The target is a gene transfer agent family protein from Maritimibacter.

Target sequence: MGKGMDPRSRKTFEADGKTWTLQFTTNALVELEEAVGKKIDAFLEAESHSLKDLRTMFWAGLIEHHPEVTQKQAGDIIDAAGGLEAIMGIINGAMTASLPEADAEDGSKGGAVGNGKAAA

Starting binder: MSFRERAIIVLIAMKILLMMLRFYVASGSASEEQIERYERALEVLEEHEEELEREAEEDEEDARQWSIISGTIKRIKRKARRLLRRLRSQ

In silico complex, binder last:
Amino acid sequence: MGKGMDPRSRKTFEADGKTWTLQFTTNALVELEEAVGKKIDAFLEAESHSLKDLRTMFWAGLIEHHPEVTQKQAGDIIDAAGGLEAIMGIINGAMTASLPEADAEDGSKGGAVGNGKAAA
Amino acid sequence: MSFRERAIIVLIAMKILLMMLRFYVASGSASEEQIERYERALEVLEEHEEELEREAEEDEEDARQWSIISGTIKRIKRKARRLLRRLRSQ
């Protein structure tokens, strides 16, 4: 039932004069697991991650739309995009956007009456 | 997307959020608006976590997979909350 894939499940950004598309699909997770050489659960349980680990996560998100990008090229793209700090926000956004809607039937929206919920 | 894949995505997203928080704690420069944004991001991930927990209560295989990964999610979440508290006191 994947007609008209949710455009919010992917993120685009510009680096090195080119538009890149980052998307974490089922295939991206498979490729990540193969690249790190261990089960994804074990990889994520580590207390800290190296710059290589972050580059590999980023690379995995690129291959669905840019299958020819190597991990070395992913590093070059990180540099052109503004470094690891810039890319972490992009990766986090793409990961979160790939998740289906979490609220099934509960209309609770945080409860605060702040200025964020004026209309509807 | 399968239950396992969604749980892994939540775990990855929380892990990256924790890394972002560590960066801002070290730099000492997060604004209140940035802190609120990160708190909201954590709340969104928590909503997904709660949905996965609810689904795990309805299916034995999902419960089994959840039992493997949920401890790590909770540990990362606890660390993230601690860092958010530190950012607010800076």

All structures and binding changes here come from a model's predictions and its scoring of the interface, not from experiments.

Binder Phe23, in helix 1, only grazes target Glu85. What does Phe23→Leu do?

Prediction: The design scores below the starting binder, which remains the baseline. The model cannot place it reliably, and so faint a contact does not explain why.

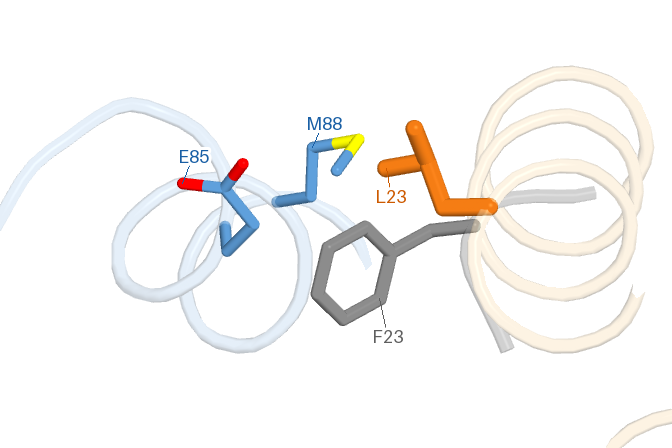
Phe23→Leu overlaid on the baseline pose, with the old side chain gray, the new one orange, and target Glu85 and Met88 blue. These views use one predicted model apiece and draw its polar contacts as dashes; only those that persist from model to model count as bonds in the text.

Binder Glu5 hydrogen-bonds to target Thr26 and touches Leu29; in helix 2, binder Ala41 has no steady partner and Glu51 brushes target Ala102. How does Glu5→Asp/Ala41→Asn/Glu51→Gln fare?

Prediction: It scores above the baseline and replaces it. Asp5 keeps the old contacts, while Asn41 and Gln51 hydrogen-bond to target Asn92 and Asp103, respectively. These bonds may help, but no mutation can be credited alone.

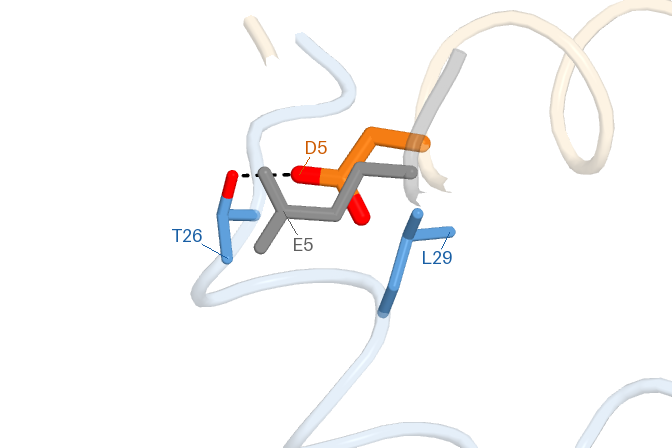
Glu5→Asp beside target Thr26 and Leu29.

Binder Ile8 rests on target Leu29 and Ile40, Ile9 on target Leu29, Met95 and Leu99, and Phe23 grazes target Glu85. What follows from Ile8→Phe/Ile9→Tyr/Phe23→Ile?

Prediction: The design is far inferior by the score, and no dependable complex emerges. Two new rings may crowd the hydrophobic interface, though the three effects cannot be separated.

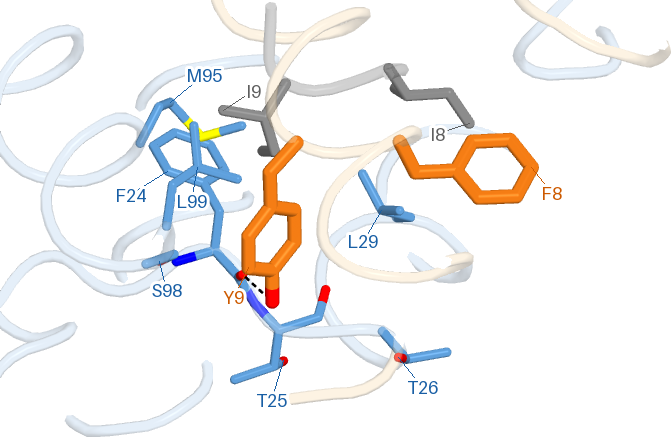
Ile8→Phe/Ile9→Tyr with target residues including Leu29, Met95 and Leu99.

Binder Ala13 lightly touches target Asn92, Met95 and Thr96. What about Ala13→Asn?

Prediction: It scores far below the baseline, and its placement is uncertain. A larger, polar side chain probably fits poorly so near the target helix.

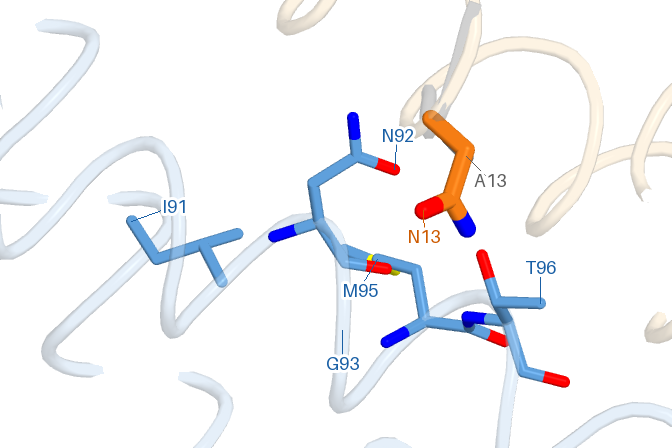
Ala13→Asn overlaid on the baseline pose, near target Asn92, Met95 and Thr96.

Binder Ile69, in helix 3, makes no lasting target contact. What does Ile69→Val do?

Prediction: The design scores far above the baseline and takes its place. Val69 also lacks a steady partner, but contacts change along helix 1: Ile12 reaches target Met57, Lys15 hydrogen-bonds to the backbone of target Phe43, and Ile8 leaves target Leu29 and Ile40. Removing a methyl group may let the binder's helices settle differently.

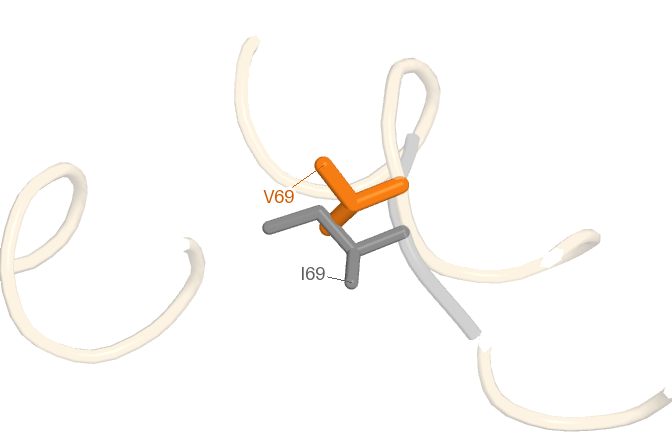
Ile69→Val, with no target residue near enough to draw.

Binder Gln51 now just brushes target Ala102. How does Gln51→Tyr compare?

Prediction: It is predicted to impair binding greatly. Tyr51 lies against target Leu99 and the pose shifts; binder Arg6 loses Leu99, and Arg4 loses its salt bridge to target Glu33. The ring may compete for a surface that helix 1 already uses.

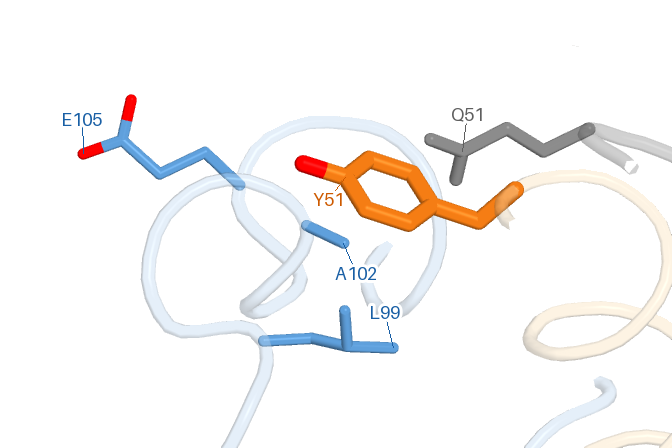
Gln51→Tyr near target Leu99, Ala102 and Glu105.

Binder Leu11 sits against target Leu44. What happens with Leu11→Phe?

Prediction: This is far inferior by the score. Phe11 touches target Leu44 and Glu45, while binder Met1 leaves target Thr25. The ring may be too bulky here, though the contacts give no clear cause.

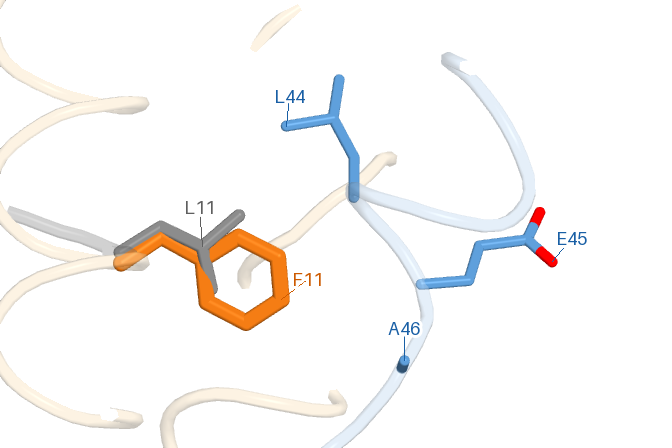
Leu11→Phe beside target Leu44, Glu45 and Ala46.

Binder Ile68 has no steady partner on the target. What should we expect of Ile68→Val?

Prediction: The score is essentially unchanged, and Ile68 stays. Valine makes no lasting contact either, so the missing methyl seems to matter little here.

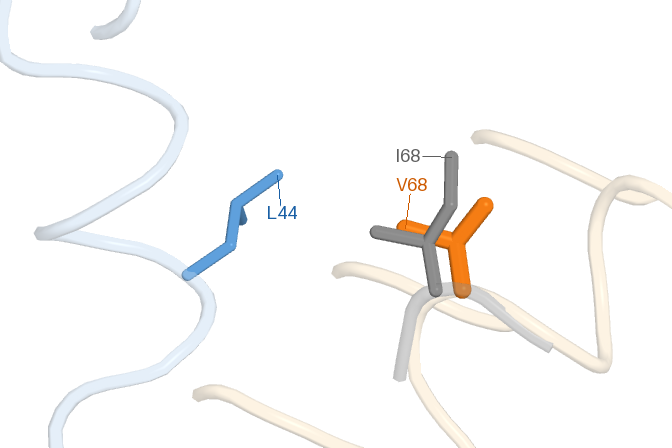
Ile68→Val near target Leu44.

Binder Arg6 lies across Leu99 and Pro100 in a target loop. How does Arg6→Tyr fare?

Prediction: It is predicted to be highly damaging. Tyr6 keeps both partners, yet binder Ile8 and Ile12 change theirs, with Ile12 losing target Met57. A rigid ring replacing a flexible, charged chain may reseat helix 1.

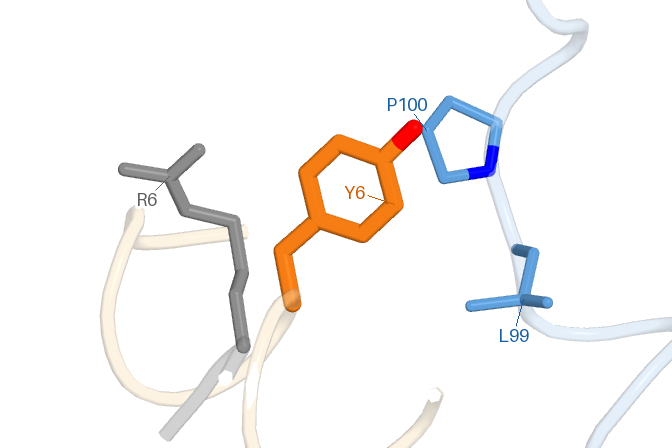
Arg6→Tyr against target Leu99 and Pro100.

Binder Ile12 touches target Met57 and Met95. What comes of Ile12→Leu?

Prediction: The mutation is predicted to improve binding and joins the baseline. Leu12 contacts target Leu32 and Met95, while binder Ile8 regains target Leu29 and Ala13 meets Met95. Moving the side chain's branch outward probably suits this hydrophobic patch.

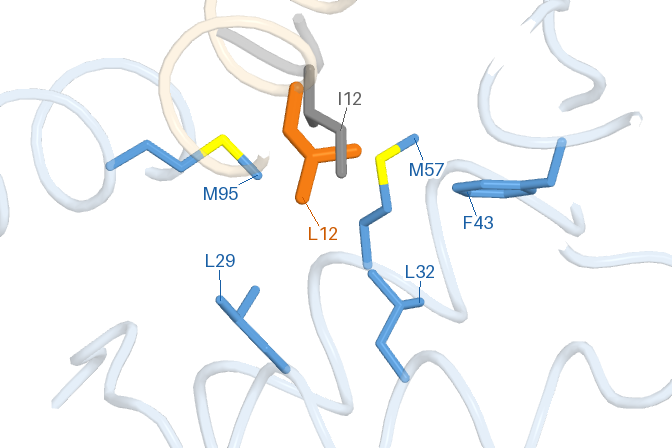
Ile12→Leu among target Leu29, Leu32, Phe43, Met57 and Met95.

Binder Arg54 only skims target Asp103. What does Arg54→Phe do?

Prediction: It scores about level with the baseline and is not kept. Phe54 finds no steady partner, and binder Gln51 loses its hydrogen bond to the Asp103 backbone, suggesting that this edge contributes little.

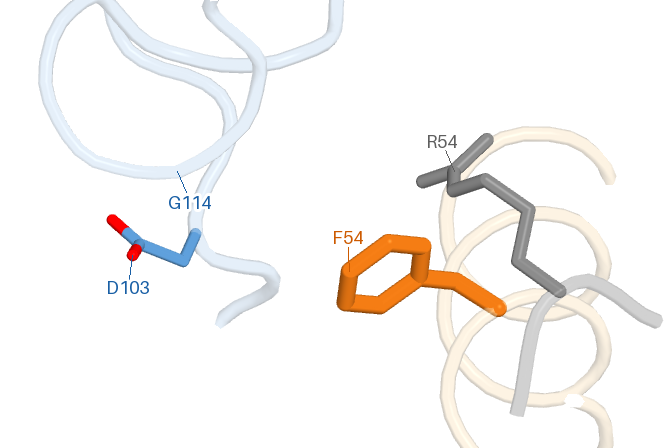
Arg54→Phe near target Asp103 and Gly114.

Binder Ile9 spans target Leu29, Met95 and Leu99. What about Ile9→Phe?

Prediction: The design is inferior by the score. Phe9 keeps Leu29 but trades the other two for target Phe24 and Thr25. An aromatic ring seems less able than isoleucine to bridge these two stretches of the target.

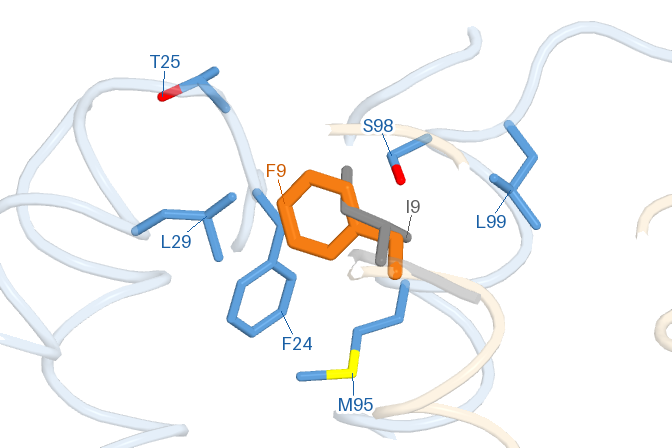
Ile9→Phe with target residues including Phe24, Leu29, Met95 and Leu99.

Binder Leu11 contacts target Leu44, while Arg75 and Lys79 in binder helix 3 form salt bridges with target Glu47. How does Leu11→Gly/Arg75→Leu/Lys79→Met compare?

Prediction: It is predicted to impair binding. Gly11 hardly reaches Leu44, and both salt bridges disappear. Lost packing, lost charge pairing and glycine's tendency to loosen helices could each contribute.

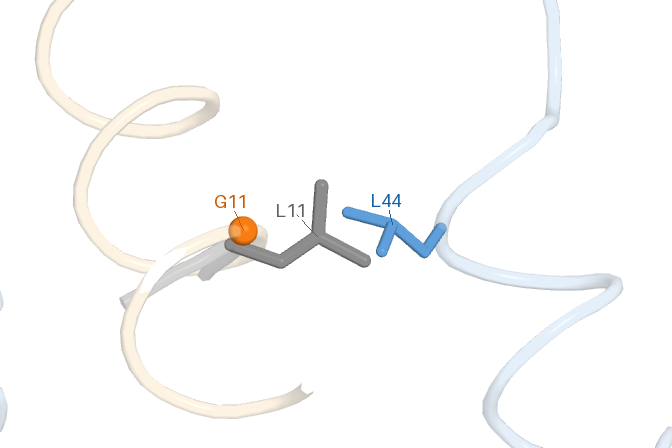
Leu11→Gly beside target Leu44.

Binder Phe23 now rests on target Glu85, Gln51 touches target Ala102 and hydrogen-bonds to the Asp103 backbone, and Arg54 skims Asp103. What follows from Phe23→Leu/Gln51→Leu/Arg54→His?

Prediction: The combination is predicted to be tolerated, with no real gain, so the baseline stands. Leu23 keeps Glu85, Leu51 only grazes Ala102, and His54 has no steady partner. Since Phe23→Leu alone lowers the starting binder's score, its effect apparently depends on the surrounding sequence.

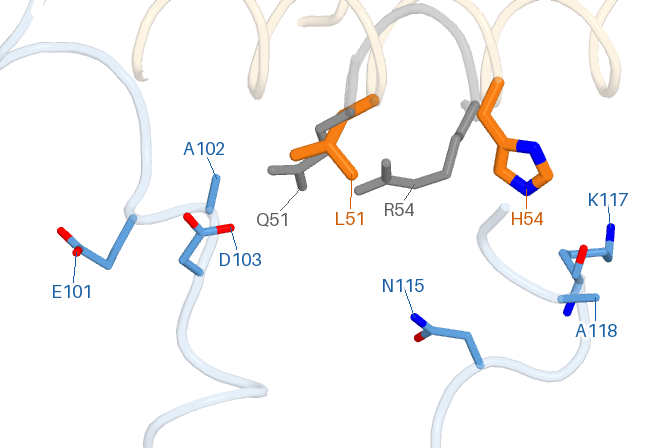
Gln51→Leu/Arg54→His with target residues including Glu101, Ala102 and Asp103.

Binder Ile16 nestles among target Met57, Met88, Ile91, Asn92 and Met95; binder Phe23 and Thr72 touch target Glu85 and Glu45, respectively. What does Ile16→Leu/Phe23→Asn/Thr72→Tyr do?

Prediction: It roughly matches the baseline and is not carried forward. Leu16 retains Ile91 and Asn92, Asn23 makes only glancing contacts, and Tyr72 covers target Leu44 and Glu45. Gains may offset losses.

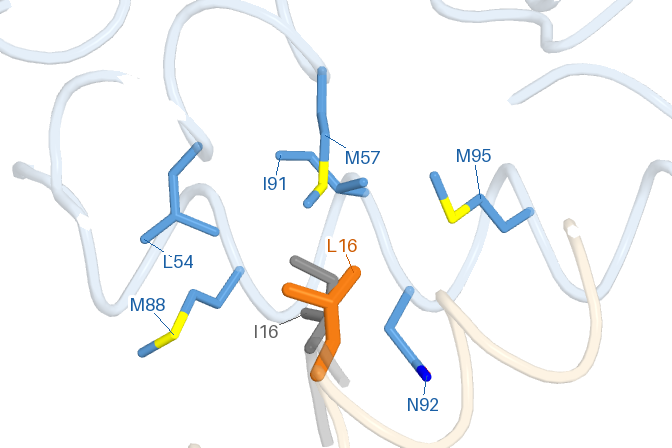
Ile16→Leu with target residues including Met57, Met88, Ile91 and Asn92.

The binder's own Glu47, in helix 2, brushes target Ala102. How does Glu47→Asn fare?

Prediction: The score hardly moves, and the baseline holds. Asn47 touches Ala102 just as lightly, so the charge here seems unimportant.

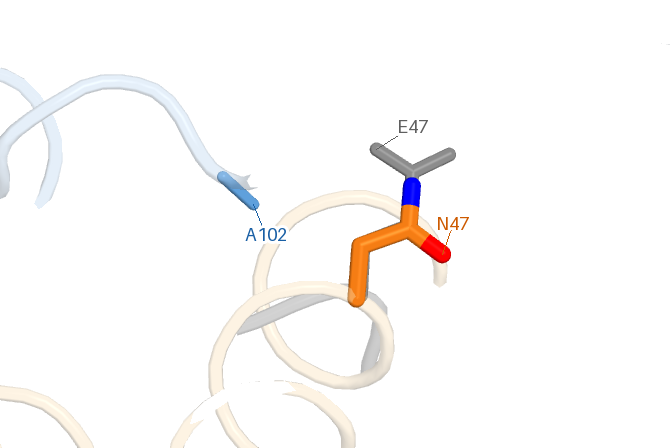
Binder Glu47→Asn near target Ala102.

Binder Leu12 lies against target Leu32 and Met95. What happens with Leu12→Tyr?

Prediction: It scores far below the baseline. Tyr12 adds target Phe24, Leu29, Leu44 and Met57, and hydrogen-bonds to the Met57 backbone. However, binder Lys15 loses hydrogen bonds to target His49 and the Phe43 backbone, and binder Arg22 loses its bond to target Ser48. Accommodating the ring probably disturbs these polar contacts.

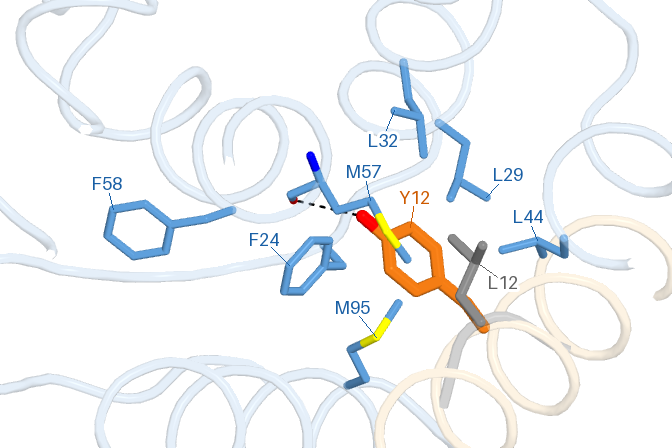
Leu12→Tyr with target residues including Phe24, Leu32, Met57 and Met95.

The best design overall carries Glu5→Asp/Ile12→Leu/Ala41→Asn/Glu51→Gln/Ile69→Val. It scores far above the starting binder, and its interface is predicted with confidence.

Final binder: MSFRDRAIIVLLAMKILLMMLRFYVASGSASEEQIERYERNLEVLEEHEEQLEREAEEDEEDARQWSIVSGTIKRIKRKARRLLRRLRSQ

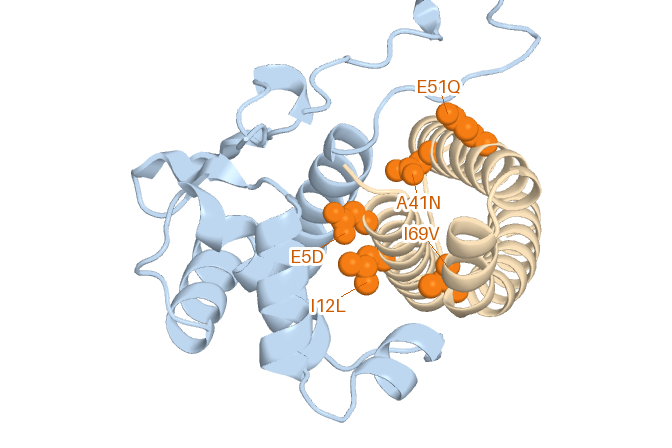
The final complex, with the target pale blue, the binder pale orange and the mutated side chains as orange spheres.

What, then, does this target want? The predictions favor a binder whose helix 1 presents aliphatic side chains of modest size: Ile9 against target Leu29, Met95 and Leu99, Leu11 against target Leu44, Leu12 against target Leu32 and Met95, and a small Ala13. Binder Ile8 and Ile16 extend this face, flexible Arg6 covers target Leu99 and Pro100, and Val69 appears to help indirectly.

Polar contacts surround this modelled core. Binder Arg4 pairs with target Glu33, Asp5 with target Thr26, Lys15 with target His49 and nearby backbone, Asn41 with target Asn92, and Arg75 and Lys79 with target Glu47, though none is tested alone. Binder positions 47, 54 and 68 tolerate the substitutions tried.

The predictions disfavor aromatic rings at binder positions 6, 9, 11, 12 and 51, even where they add contacts, as well as asparagine at 13 and the combined loss of Leu11 and the charges at 75 and 79.